# Minibinder design against the Georgenia anti-anti-sigma factor

The target is an anti-anti-sigma factor from Georgenia.

Target sequence: MAPRTARRTAIISTNPTTPGGHGVPVRKTLADLTDAGSVDLVVHEDRVLMVLSGAVDVVLTRELTDAAHAAVEAGKPVEVDTRGVTFIDSSTVATLAWLASRTDGQLRMIDPPDVVKFVLEVTRVGEIVDLVDDQGNPLPAE

Starting binder: SNEEREEFEKIIEKFKRDADKDLREIQRRLAEAQKKGDDKAARELKKELRKKLKEIAKAVEEVIKNQ

In silico complex, binder last:
């Protein structure tokens, strides 16, 4: 099903992180095109939350690195929510590793999907990341 | 701090030129095999994905070690 170019022409890839309804064409959800990724950073009083979703690839590298730098500079505990991630590239793996090392191995990752867990295992980044559920409880190692 | 930021960005820029085309294609094919229930193809593609990720892991270790 994937095109030979291995890319989707994302109608919404110009600016939005997720479709919000504004400026959306008459076409239904663009579900075939909504695998576009997003990076959001939310700074709370006691922590920083980074939310990744969709295909986190080269299109998002600047957003991802900006968010990672901001998270480290905030000087607070950092959580990364990867529940919506469907695809991960090498630069994202490297950024997560960098973030984990800069937080002294205290990076928490919220309920990662199977593809993210597999990547963390093979790259051994999971050794310096705490996996938790959406309640903050530790997830089983297996 | 600015110097550390610039160094990190240089490292990440090198990963943009990594073999991400292969990584993306393997992940795409794996998702298709899983959707079809083609267990044999899925196992082979996971082996390929693991191999690619181990190549990336060497570069990731350098990022961790240098920080």

All structures here are computed rather than measured, and each verdict on binding is a prediction drawn from the modeled interface.

## D18N and E61D

The calculation has no preference between D18N with E61D and the starting binder, which remains the running best. Binder position 18, in helix 1, makes no lasting target contact as either residue. In helix 3, E61 only grazes target R124, so shortening it to aspartate gives up little.

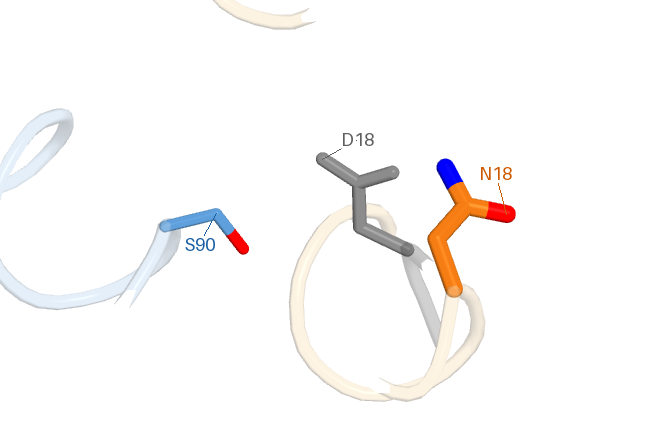
D18N near target S90, with the old side chain in gray, the new one in orange and target residues in blue. In every panel, a dashed line is a polar contact in that particular model; the text counts only contacts that most of the models share.

## E32D and V63P

Pairing E32D with V63P also leaves the prediction about level, and neither is kept. Binder position 32, in helix 2, stays off the target. Proline near the end of helix 3 loses the contact V63 makes with target W98. The binder shifts, its K16 leaving target V58 while its K54 and A57 reach target V122, so gains may offset losses.

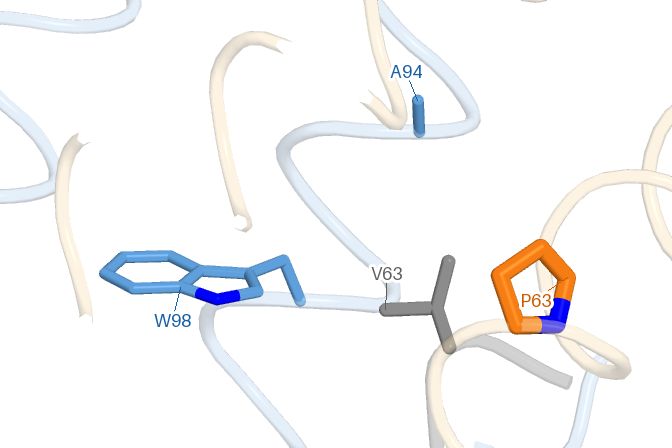
V63P with target A94 and W98.

## I56L

I56L is favored by the calculation and becomes the running best. In binder helix 3, isoleucine rests against target S90 alone, whereas leucine also reaches target V93 and T123. The two residues are the same size, but leucine branches farther from the backbone, which probably places its methyl groups better on this surface. It also suits a helix better.

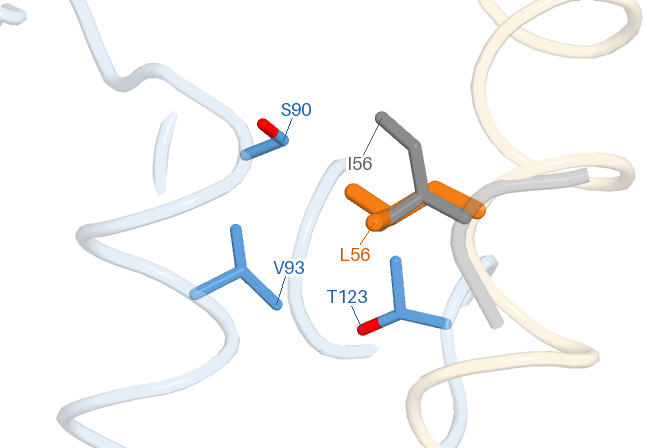
I56L with target S90, V93 and T123.

## K46M and Q67P

The combination of K46M and Q67P is disfavored and is dropped. Methionine in binder helix 3 turns a glancing contact with target F118 into a fuller one. At the binder's C terminus, however, proline loses the contacts Q67 makes with target W98 and S101. That loss is a plausible cause, though the mutations are not tested separately.

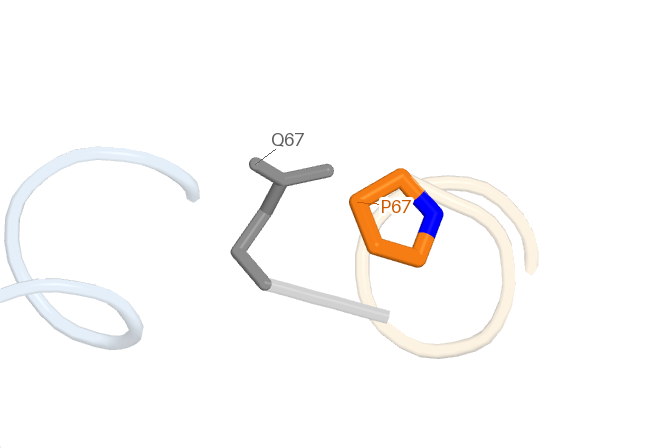
Q67P, with the old binder laid onto the new pose and no target residue close enough to draw.

## R24K and A57K

The calculation favors R24K with A57K, and both join the running best. In binder helix 2, K24 keeps arginine's salt bridge to target D57 and its contact with target F87, and adds a salt bridge to target D35. In helix 3, the longer K57 extends past target T123 to R124. Binder Q27, L30 and V60 also pick up nonpolar contacts, although others lapse, so neither lysine can take sole credit.

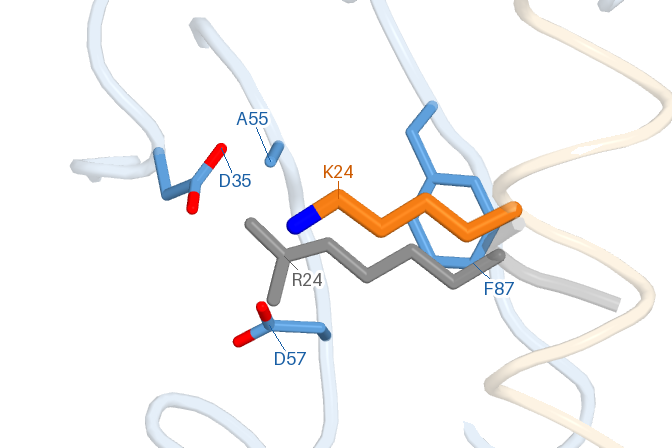
R24K with target D35, A55, D57 and F87.

## V60D

V60D is strongly disfavored, and valine stays. Binder V60, in helix 3, lies against target A97, T123 and V125, while the aspartate variant cannot be placed reliably on the target. The likely reason is that a carboxylate in this largely nonpolar patch would shed its water without finding a compensating charge.

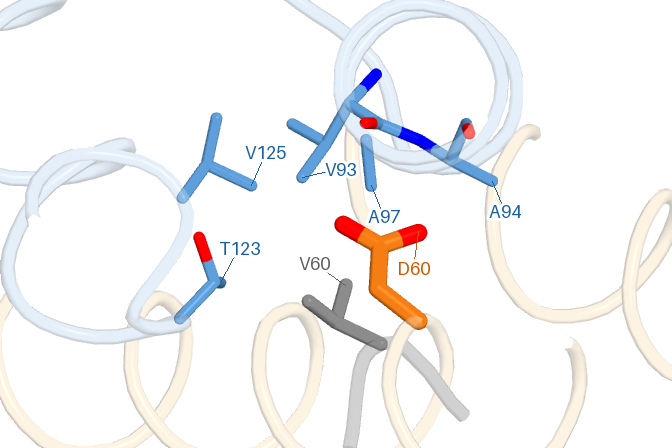
V60D laid onto the earlier design's pose, with target V93, A94, A97, T123 and V125.

## A19D and E61Q

Together, A19D and E61Q are favored by the calculation and are carried forward. Binder position 19, in the loop after helix 1, has no stable target contact before or after. Q61 gives up glutamate's salt bridge to target R124 but still lies against it, and hydrogen bonds to the backbone of target T123. The amide can donate a hydrogen bond, as a carboxylate cannot, which may help, though an indirect effect of D19 remains possible.

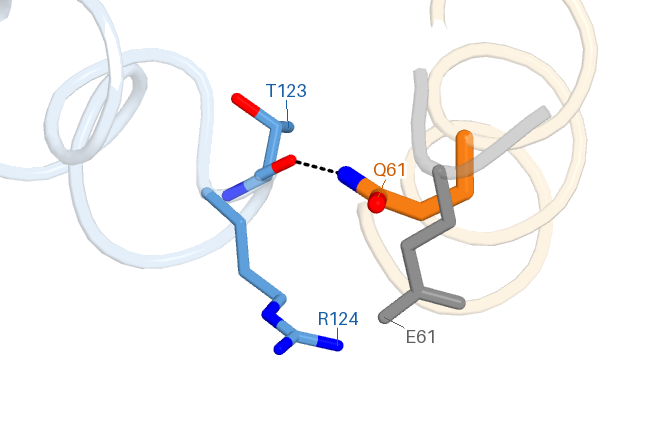
E61Q with target T123 and R124.

## F8A, K24V and L53M

A variant carrying F8A, K24V and L53M is heavily disfavored and is discarded. In binder helix 1, the F8 ring spans target T65, H69, T95 and W98, of which alanine retains only W98. Valine at binder position 24 loses both the salt bridge to target D57 and the contact with target F87. In helix 3, M53 holds target V119 and V122 but lets go of T123. Each helix loses something, so the blame may be shared.

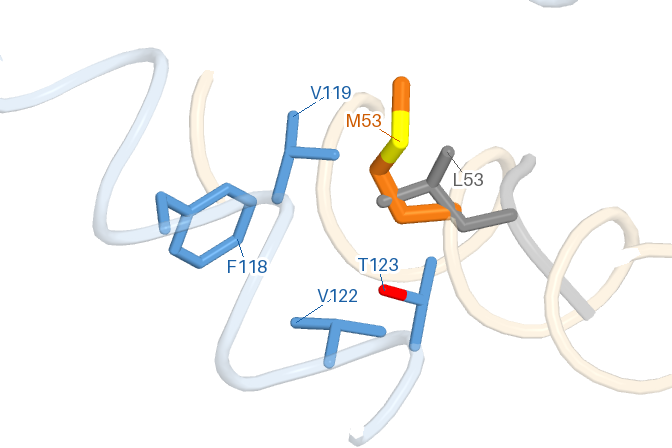
L53M with target F118, V119, V122 and T123.

## F8A, K46R and L56W

With F8A, K46R and L56W, the design is again disfavored by a wide margin, and none is retained. Binder A8 touches only target W98, while R46 meets target F118 just as lysine does. The bulky W56 trades target T123 for D89, and binder D20 loses its hydrogen bond to the backbone of target S90. Removing the F8 ring is common to this variant and the previous one, making it a suspect, but tryptophan may also crowd its site.

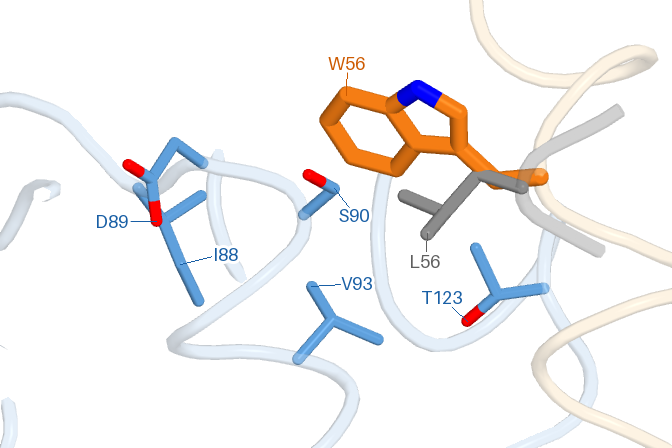
L56W with target I88, D89, S90, V93 and T123.

## F15H and Q67E

The calculation disfavors F15H with Q67E, leaving the running best unchanged. In binder helix 1, F15 covers target S90, S91 and A94, whereas the smaller, more polar histidine only brushes S90. Binder E67 stays against target S101, as glutamine does. The thinner contact at position 15 could explain the result, but so could the added charge at the C terminus.

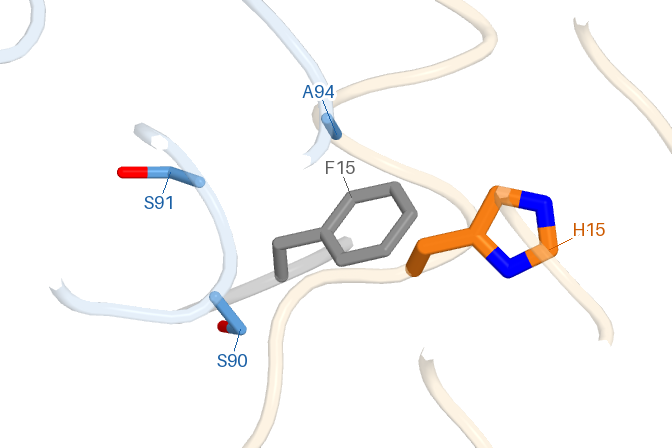
F15H with target S90, S91 and A94.

## D20Y, R50A and V60I

Combining D20Y, R50A and V60I is neither favored nor disfavored, so they are set aside. Binder Y20, in the first loop, exchanges aspartate's hydrogen bonds to target S90 for simple contact and removes a negative charge near target D89. In helix 3, A50 keeps target F118 but cannot reach V122. Binder V60 only skims its patch in the running best, and I60 sits more firmly on target V93 and A94. A slightly larger nonpolar residue appears acceptable there.

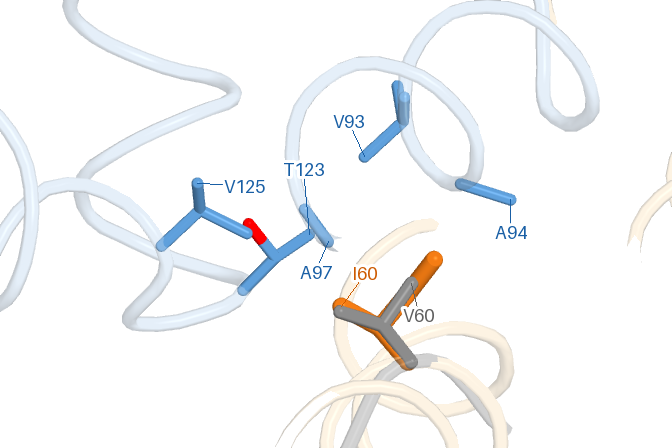
V60I with target V93, A94, A97, T123 and V125.

## F15L and K21L

F15L with K21L makes no appreciable difference to the calculation and is not adopted. Binder L15 maintains contact with target S90 and S91 while losing A94, and position 21, in helix 2, never engages the target. Set beside the histidine variant, this suggests that nonpolar character matters more at position 15 than a ring, although the accompanying mutations differ.

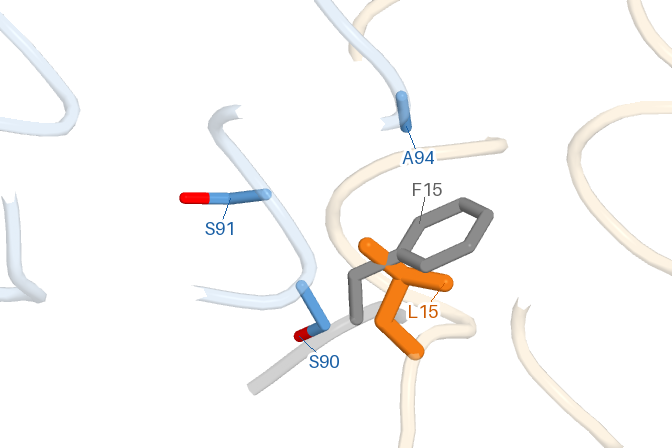
F15L with target S90, S91 and A94.

## D20N, K46R and Q67R

The set D20N, K46R and Q67R is disfavored, and the running best stands. Binder N20 hydrogen bonds to target D89 instead of S90, relieving a pairing of like charges. The arginines preserve the existing contacts, binder R46 with target F118 and R67 with target S101. Binder Q61 loses its hydrogen bond to the target T123 backbone, but with other contacts gained, the cause is unclear.

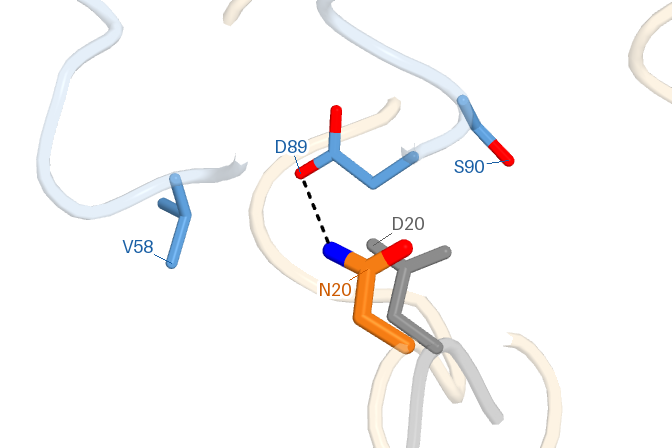
D20N with target V58, D89 and S90.

## R5D and D20Y

The calculation is indifferent to R5D with D20Y, and the pair is not kept. In helix 1, binder R5 forms a salt bridge with target D66 and touches H69. D5 instead pairs with target R102 and lies against W98, to which it hydrogen bonds. Binder F8 moves from target T65 and T95 toward A97, while Y20 gives up the hydrogen bonds to target S90 and meets F87. One set of contacts seems to replace another of similar worth.

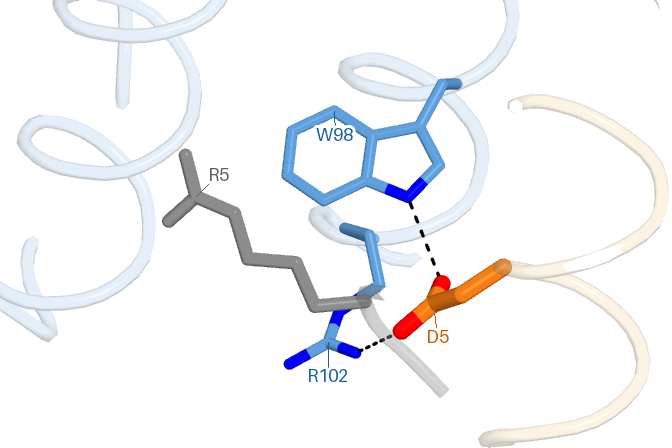
R5D with target W98 and R102, the old binder laid onto the new pose.

## F8Y and V60Q

F8Y with V60Q is sharply disfavored by the calculation, and both are rejected. The model finds no dependable binding position, so the new contacts cannot be read. Tyrosine adds a hydroxyl where binder F8 meets target T65, H69, T95 and W98. Glutamine puts a polar group where binder V60 faces target V93, A97 and V125. The resemblance to V60D points toward position 60, without clearing F8Y.

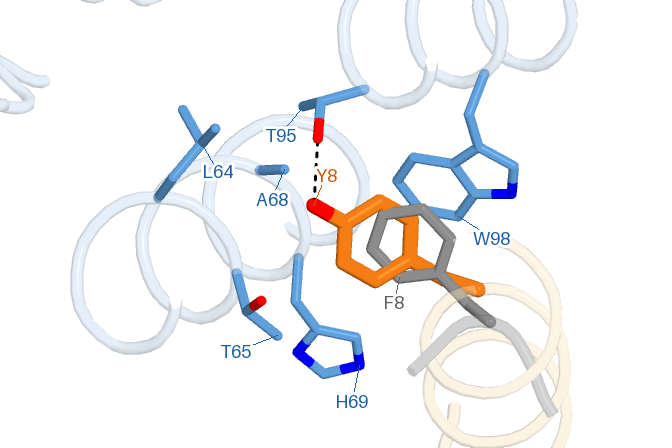
F8Y with target L64, T65, A68, H69, T95 and W98.

## R5D

On its own, R5D comes out even with the running best and is not taken up. Binder D5 again leaves target D66 and H69 for W98 and R102. Binder E4 gains a hydrogen bond to target S101, I11 meets target A94, and F8 shifts as before. This mutation is therefore enough to rearrange the helix 1 contacts, without a net predicted gain.

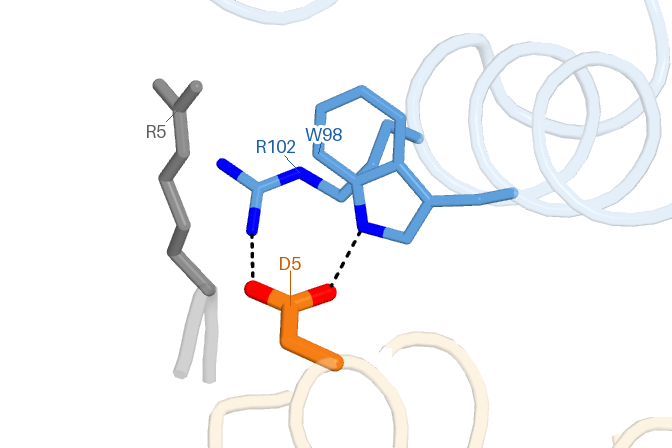
R5D beside target W98 and R102, with the old binder superposed on the new pose.

## R5D, L23Q and K36N

The variant with R5D, L23Q and K36N is favored by the calculation and becomes the running best. Binder D5 makes the same switch to target W98 and R102. In helix 2, L23 lies against target F87 and D89, while Q23 only lightly touches F87, I88 and S90. Binder position 36 stays clear of the target. Since R5D alone is neutral, the gain presumably needs one or both helix 2 mutations, but their contacts do not explain it.

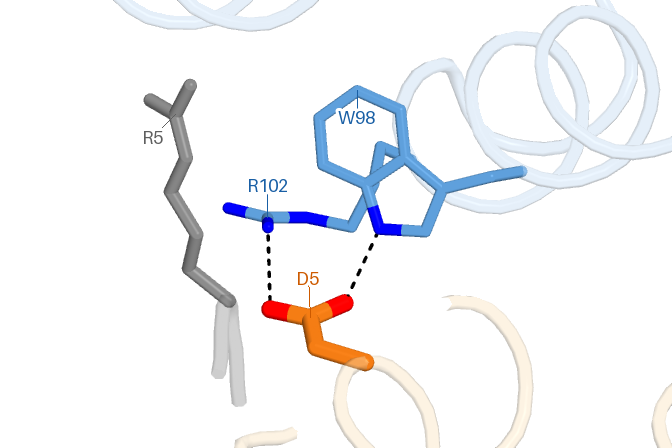
R5D and target W98 and R102, with the old binder overlaid on the new pose.

## The resulting design

This last variant is the best overall, carrying R5D, A19D, L23Q, R24K, K36N, I56L, A57K and E61Q. The calculation strongly favors it over the starting binder and models its interface with confidence.

Final binder: SNEEDEEFEKIIEKFKRDDDKDQKEIQRRLAEAQKNGDDKAARELKKELRKKLKELKKAVQEVIKNQ

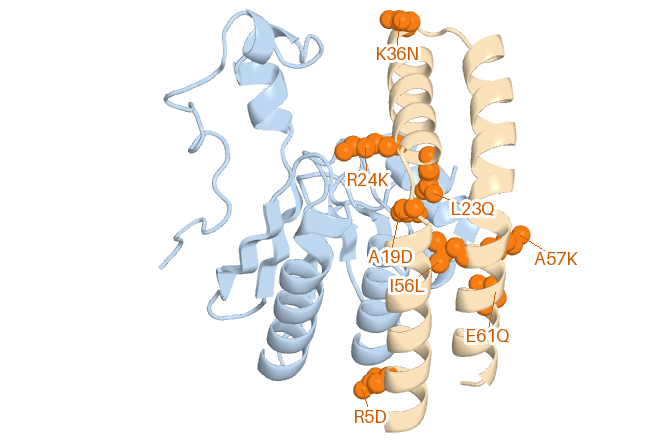
The final complex, with the target in pale blue, the binder in pale orange and side chains that differ from the start as orange spheres.

## What the target wants from a binder

The predictions favor a nonpolar center. Binder helix 3 supplies L49, L53 and L56 to the target surface formed by S90, V93, F118, V119, V122 and T123, with leucine preferred over isoleucine at position 56. Position 60 takes valine or isoleucine. Helix 1 lays F8, I11 and I12 across target A94, T95, A97 and W98, and position 15 accepts phenylalanine or leucine against target S90.

Around that center, the favored designs use long or polar side chains. Binder K24 pairs with target D57, Q27 hydrogen bonds to the target I88 backbone, and K57 and Q61 lie against target R124. Binder position 5 can be either arginine facing target D66 or aspartate facing target R102.

The clearest thing to avoid is a negative charge at binder position 60, and a polar amide there is also suspect. Replacing F8, removing the lysine at 24, putting histidine at 15 or tryptophan at 56, and changing Q67 all occur in disfavored variants, but only alongside other mutations, so these cautions are less certain.